Redesigning a minibinder for a Campylobacter tRNA-dihydrouridine synthase

Target, tRNA-dihydrouridine synthase from an uncultured Campylobacter species (possibly one domain of it): EIKTGERASDALKREVVLYHFSQMLSHYGSHGVAIFRKHLHEYSKGRENAASFREQINHVTTESEMTRLIEKFFS

Starting binder: PNAASVLREFRSILRKARREAIKAGNTRAARQLRELINSKEIEQLIKRLWKSLKKDYEGLSEKEAKIEANILRTAILTYARALVAEVLAENAN

Modelled complex:
């Protein structure tokens, strides 16, 4: 059984992560990708496969690859 | 902005929408909005996000830290408005 509050919390986190990333890129340009990694570490805590996700993003340097990983992990 | 103030703003957007749903007789939307207003999961997520943001302050200027806090505030409030729209759309028919 899915509660409205639980679903809203998951959706809020995904939308916040994507918006946060886009604004970091707007502000920092390509440097925003690396800066955002530590925010993603915090967002990933407690989710399934978080350790694998954190390892993947530590090597990412491009907007497109990071966006793909975020969308996949926070789906 | 800080976690408490943004949570109040988030809830204010939902409460305003709930009042309008009640006026319109949309009791299902009003109930769903009440659940979101009272969600401990959303409250705790907002608090954790702000705590995470504070970890960056040692490496950021005061101006940069304020910019990042405003980015997070805007994302949370934008999503509050999207949640309202989704609840109202789901209960329009």
């Amino acid at each position: 059984e899915i509660k409205t509050g639980e679903r809203a919390s998951d959706a809020l986190k995904r939308e916040v992560v994507l918006y946060h990333f886009s604004q970091m890129l707007s502000h920092y340009g390509s440097h925003g990708v690396a800066i955002f990694r530590k925010h993603l570490h915090e967002y990933s805590k407690g989710r399934e496969n978080a350790a694998s996700f954190r390892e993947q993003i530590n090597h990412v340097t491009t907007e497109s690859e990071m966006t793909r990983l975020i969308e996949k992990f926070f789906s | 902005p800080n976690a408490a103030s943004v949570l109040r703003e988030f809830r204010s957007i939902l409460r305003k929408a709930r009042r309008e749903a009640i006026k319109a007789g949309n009791t299902r939307a009003a109930r769903q909005l009440r659940e979101l207003i009272n969600s401990k999961e959303i409250e705790q997520l907002i608090k954790r996000l702000w705590k995470s943001l504070k970890k960056d302050y040692e490496g950021l200027s005061e101006k940069e830290a304020k910019i990042e806090a405003n980015i997070l505030r805007t994302a949370i409030l934008t999503y509050a408005r999207a949640l309202v729209a989704e609840v109202l759309a789901e209960n329009a028919n």

All structures and outcomes here were computed, and no binding was measured.

The first candidate was E35K+I71V. Binder E35 grazed target T4, while I71 rested against target Y19, H20 and Q23. The pair was predicted to destabilize the complex, and the start remained the running best. No reliable pose emerged. Valine may have been too short for that surface, but the charge reversal could equally have been responsible.

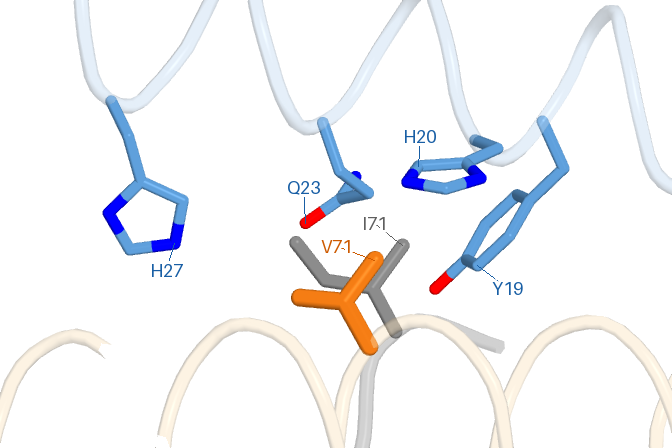
I71V beside target Y19, H20, Q23 and H27, with the old side chain gray, the new one orange and the target's residues blue. The close-ups each come from a single predicted structure, whose polar contacts are dashed; the text counts only contacts that most of the models share.

In L36T+E68F+T74W, the original residues touched target T4, M24 and Y19, respectively. This candidate was less likely to bind, by the model, and was dropped. Its placement was uncertain, so crowding by the two large rings was only a guess.

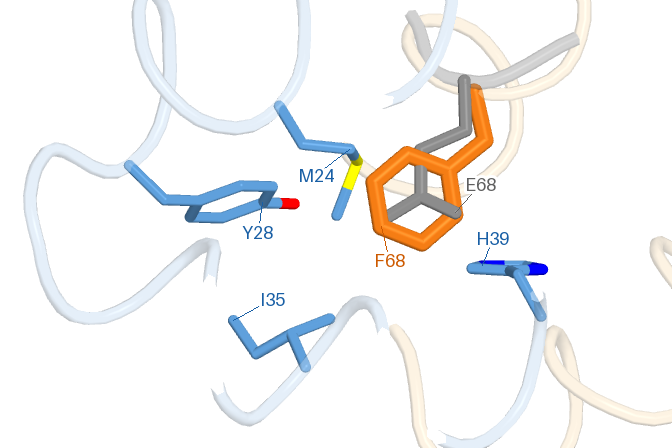
E68F with target M24, Y28, I35 and H39.

L36S+K55R changed the leucine against target T4 and a lysine that formed a salt bridge with target E42, close to the like charge of target K45. The predicted effect was negligible, and the start was retained. Neither new residue held a steady contact, and binder E41 left target E6, suggesting that these interactions were dispensable.

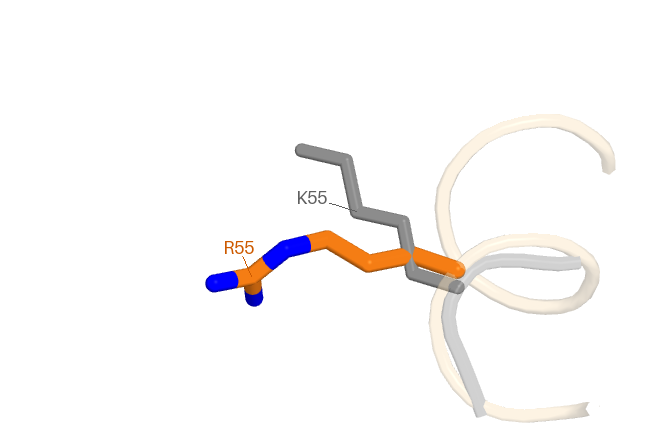
K55R, with the old binder overlaid on the new pose and no target residue near enough to draw.

E41L+E68K replaced two glutamates, one lying against the similarly charged target E6 and the other against target M24. The model judged this harmful, and it was discarded. With no trustworthy pose, I could not tell which replacement outweighed any relief of repulsion.

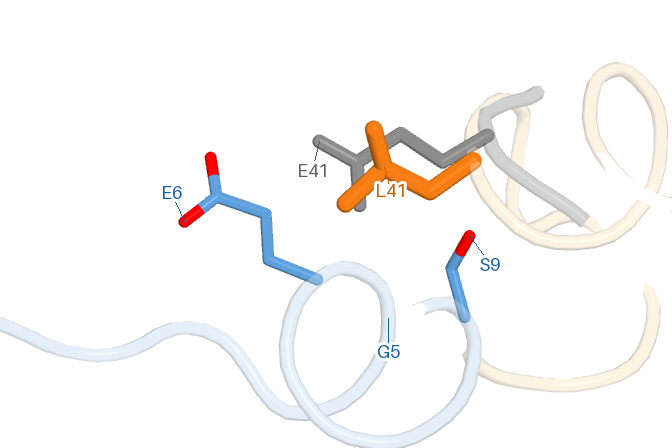
E41L overlaid on the earlier design's pose, near target G5, E6 and S9.

E41R+R48Q+I67V altered the glutamate beside target E6, an arginine near the positive target K13, and an isoleucine brushing target H27. It was predicted to be harmless but no better, and was not kept. R41 made a salt bridge with E6 and a backbone hydrogen bond to target S9, Q48 had no lasting contact, and V67 still brushed H27. Removing both like-charge pairings achieved little, so perhaps solvent had already screened them.

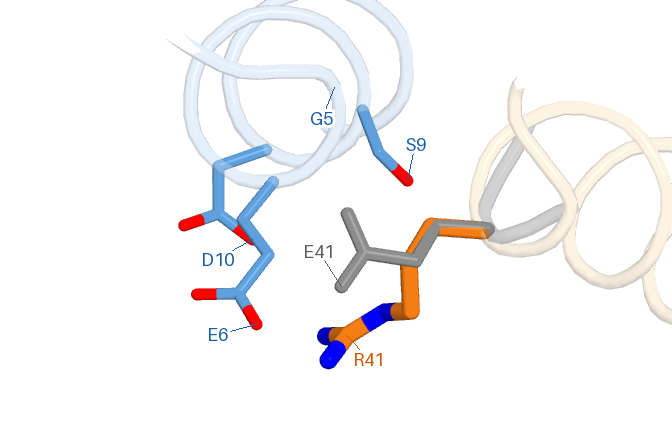
E41R with target G5, E6, S9 and D10.

E68F+I71L returned to the binder residues covering target M24 and target Y19, H20 and Q23. Binding became less likely, by the model, and the start stayed. Again the binder found no dependable position. Leucine differs from isoleucine in branching rather than size, so shape might matter at 71, but F68 was just as plausible a cause.

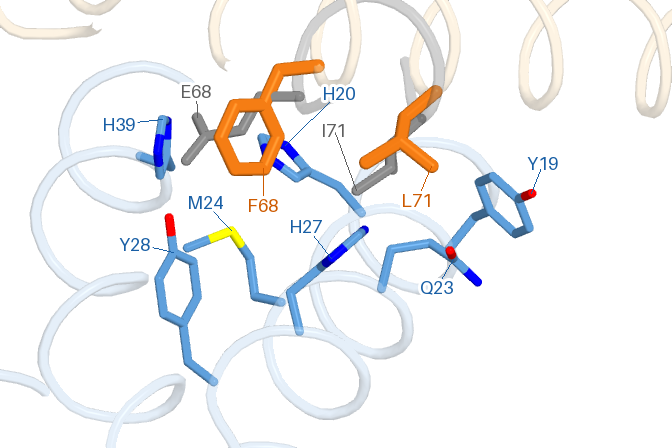
E68F+I71L among target Y19, H20, Q23, M24, H27, Y28 and H39.

In E41V+L49R, the glutamate had adjoined target E6 and the leucine had leaned on target Y43. The candidate was predicted to be destabilizing and was set aside. It gave no convincing pose, though a charge at the hydrophobic position 49 could have been costly.

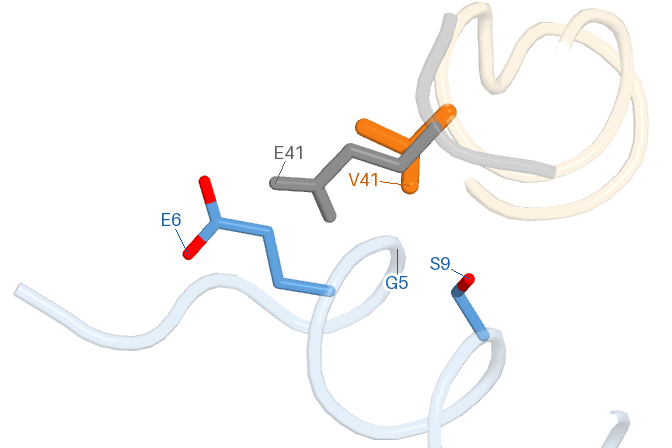
E41V near target G5, E6 and S9.

E35L+K55R+A75S involved the light touch on target T4, the salt bridge to target E42, and an alanine tucked against target V16 and Y19. Predicted stability hardly moved, leaving the running best unchanged. The binder shifted: L35 had no steady partner, R55 kept the bridge, and S75 met Y19 and target H20. New contacts with target E42 and Y43 may have offset those lost at target E6 and S9.

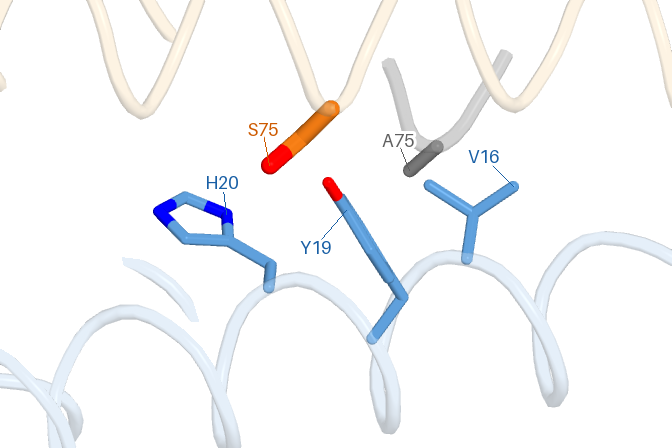
A75S with target V16, Y19 and H20.

D56R+L72Q replaced an aspartate that lay against target K38 and hydrogen-bonded to target H39, plus a leucine skimming target V16 and Y43. The model found this neutral, and it was not adopted. R56 kept the H39 bond but brought a like charge near K38, while Q72 skimmed target H20 and Y43. Position 56 apparently did not need a negative charge.

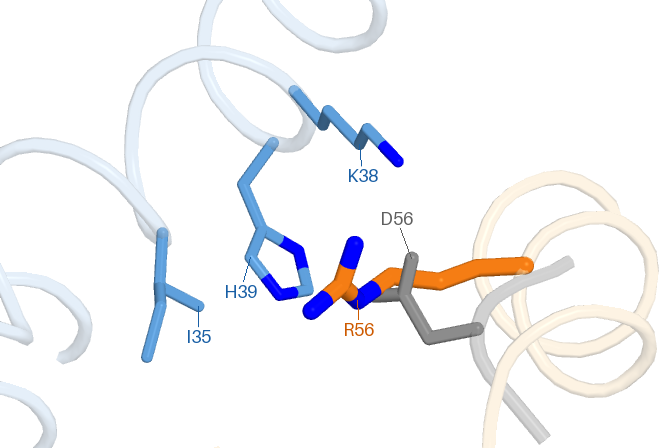
D56R with target I35, K38 and H39.

For L53I+K55N+E68A, the starting contacts were a faint one with target H39, the bridge to target E42, and packing against target M24. The replacements were predicted to be harmless, without earning a place in the running best. In a shifted pose, I53 pressed against H39, N55 grazed target K38, and A68 made a backbone hydrogen bond with target Y28. Glutamate was thus not essential at 68, hinting that the earlier phenylalanine and lysine, if to blame, were poor fits themselves.

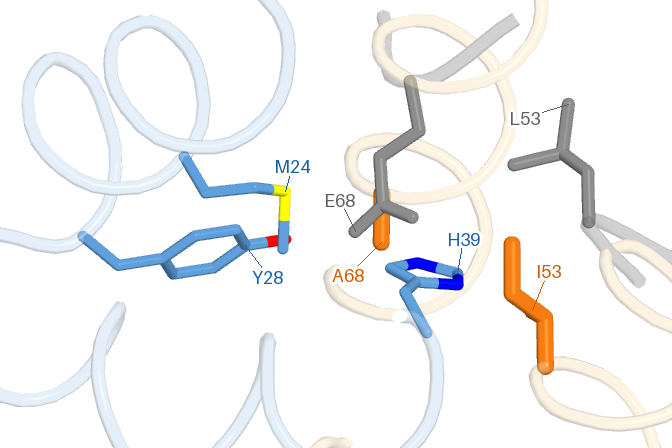
E68A+L53I with target M24, Y28 and H39.

L45V+L83H changed one leucine against target L12 and K13 and another against target A8. The computed chance of binding stayed about level, and the start was kept. V45 preserved both contacts, whereas H83 let go of A8 and binder L36 left target T4. These contacts near the target's N-terminus seemed to contribute little.

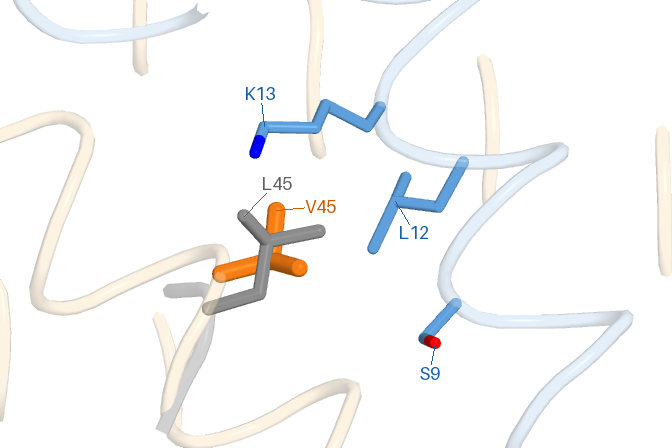
L45V with target S9, L12 and K13.

Next came S52I+T78K+Y79F. Binder S52 touched target E42, T78 had no steady partner, and Y79 lay across target A11, L12 and E15. The trio was predicted to stabilize the complex and became the running best. I52 reached target Y43 as well as E42, F79 added target I2 and A8, and binder L49 gained target V16, although binder E68 left target M24. K78 made no regular contact. Broader nonpolar packing was the likely explanation, but no replacement was tested alone.

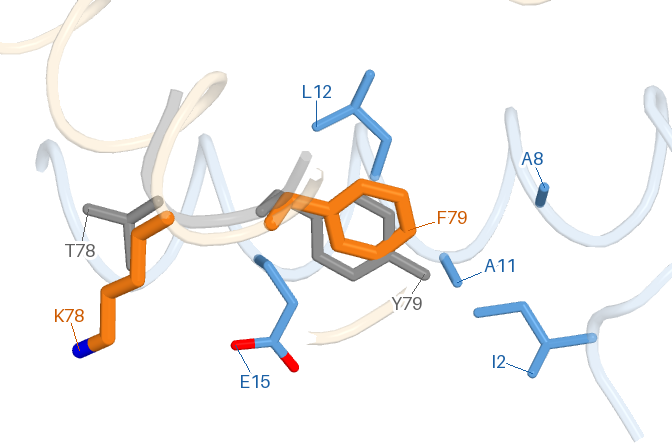
Y79F+T78K with target I2, A8, A11, L12 and E15.

On that background, R48M+T74D changed the arginine near target K13 and the threonine against target Y19. This was predicted to be harmful and was rejected. M48 settled against target Y43, but D74 lost Y19, and binder E68 lost a hydrogen bond to target H39. Since glutamine had been tolerated at 48 on the starting design, I suspected the aspartate, a poor partner for an aromatic ring.

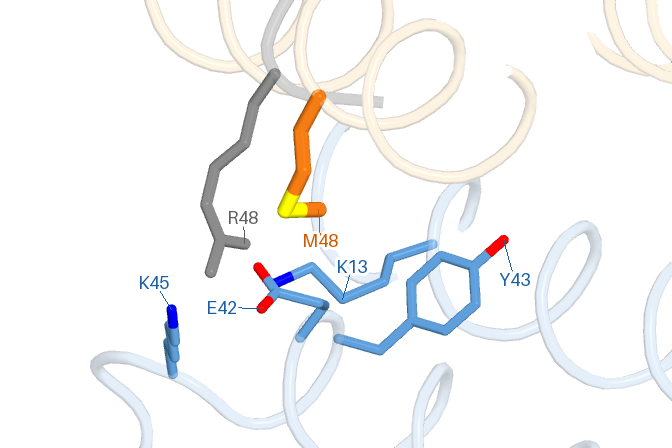
R48M with target K13, E42, Y43 and K45.

K23A+D56L replaced a lysine without steady target contact and the aspartate that now formed a salt bridge with target K38 and a hydrogen bond with target H39. The candidate was far more likely to bind, by the model, and took over as the running best. A23 stayed clear of the target. L56 nestled against target K38, H39 and E42, while binder E68 regained target M24 and hydrogen-bonded to target H20. Leucine probably covered the histidine ring and the neighboring carbon chains without the cost of stripping water from a charge, though A23 might have helped by favoring a helix.

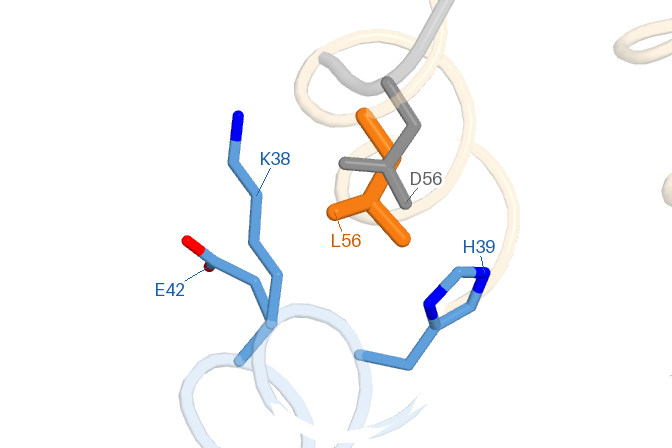
D56L with target K38, H39 and E42.

Q32N+R48W+I76Y followed. Binder Q32 had no regular contact, R48 sat near target K13 and hydrogen-bonded to the backbone of target E42, and I76 grazed target L12 and V16. The model expected a less stable complex, so the running best stood. N32 remained free, W48 lay against target K13, Y43 and F74, and Y76 met V16 and hydrogen-bonded to Y43. The pose moved, however, and binder E41, I42 and L45 all lost target S9. The larger rings may have levered the binder out of its seat.

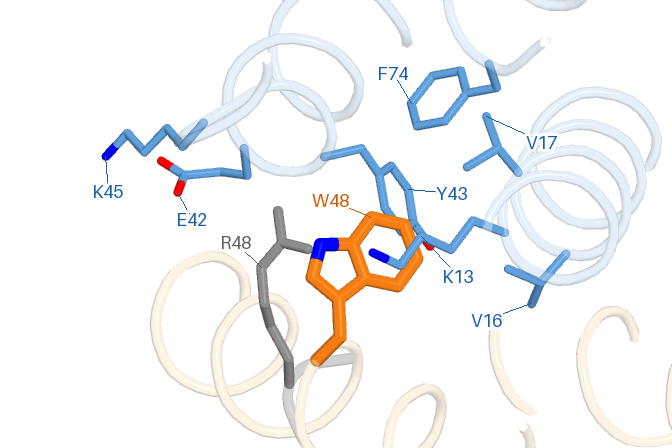
R48W with target K13, V16, V17, E42, Y43, K45 and F74.

In E35A+L56H+L72A, the glutamate had brushed target T4 and G5, L56 had covered target K38, H39 and E42, and L72 had lightly touched target V16, H20 and Y43. These replacements were predicted to destabilize the complex severely and were not kept. Neither alanine held a contact. H56 retained only H39, with a hydrogen bond, and binder K55 lost its bridge to E42. Losing the leucine's coverage at 56 was a likely cause, although A72 could also have left a cavity.

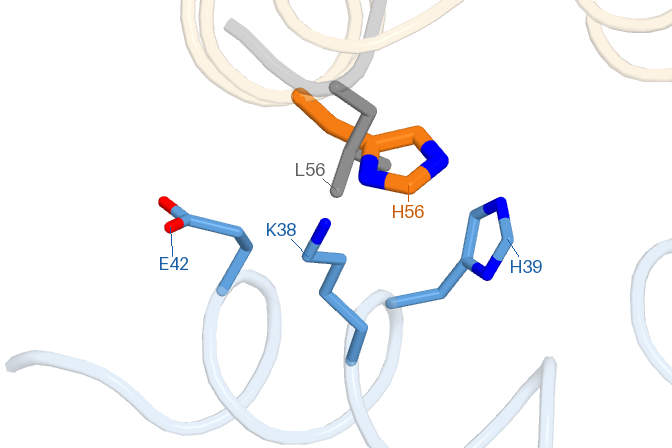
L56H with target K38, H39 and E42.

The best design overall carried K23A+S52I+D56L+T78K+Y79F. It had a confidently modelled interface and was predicted to be far more likely to bind than the start.

Final binder: PNAASVLREFRSILRKARREAIAAGNTRAARQLRELINSKEIEQLIKRLWKILKKLYEGLSEKEAKIEANILRTAILKFARALVAEVLAENAN

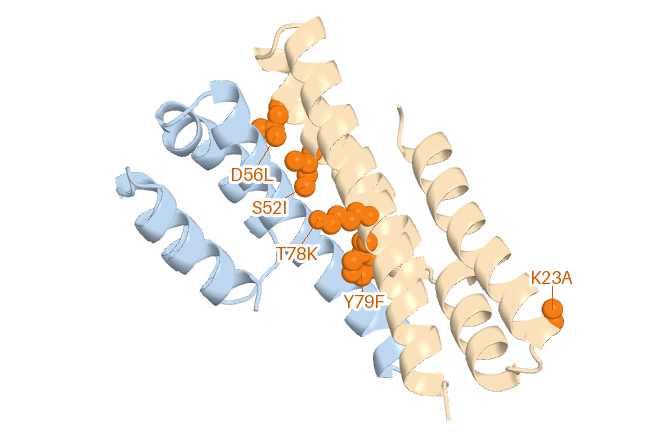
The whole final complex, with the target pale blue, the binder pale orange and the side chains that differ from the start as orange spheres.

For this target, the predictions favor close nonpolar packing from the binder's third and fourth helices. On the third, they favor leucine at 56 against target K38, H39 and E42, isoleucine at 52 against target E42 and Y43, leucine at 49 against target V16 and Y43, and an aliphatic residue at 45 against target L12 and K13. On the fourth, they favor phenylalanine at 79 over target A8, A11, L12 and E15, with binder I71, T74 and A75 retained around target Y19 and binder E68 hydrogen-bonding to target H20 and H39.

Candidates with large rings at binder positions 48, 68, 74 or 76, a charge at 49 or 74, a substitute for I71, or histidine at 56 with alanine at 72 were predicted to fare worse. These are best avoided, though each came with other replacements, so individual blame is uncertain. Pairing charges at the edge of the interface brought no predicted gain, whereas both improvements exchanged a small polar side chain on the third helix for a larger aliphatic one.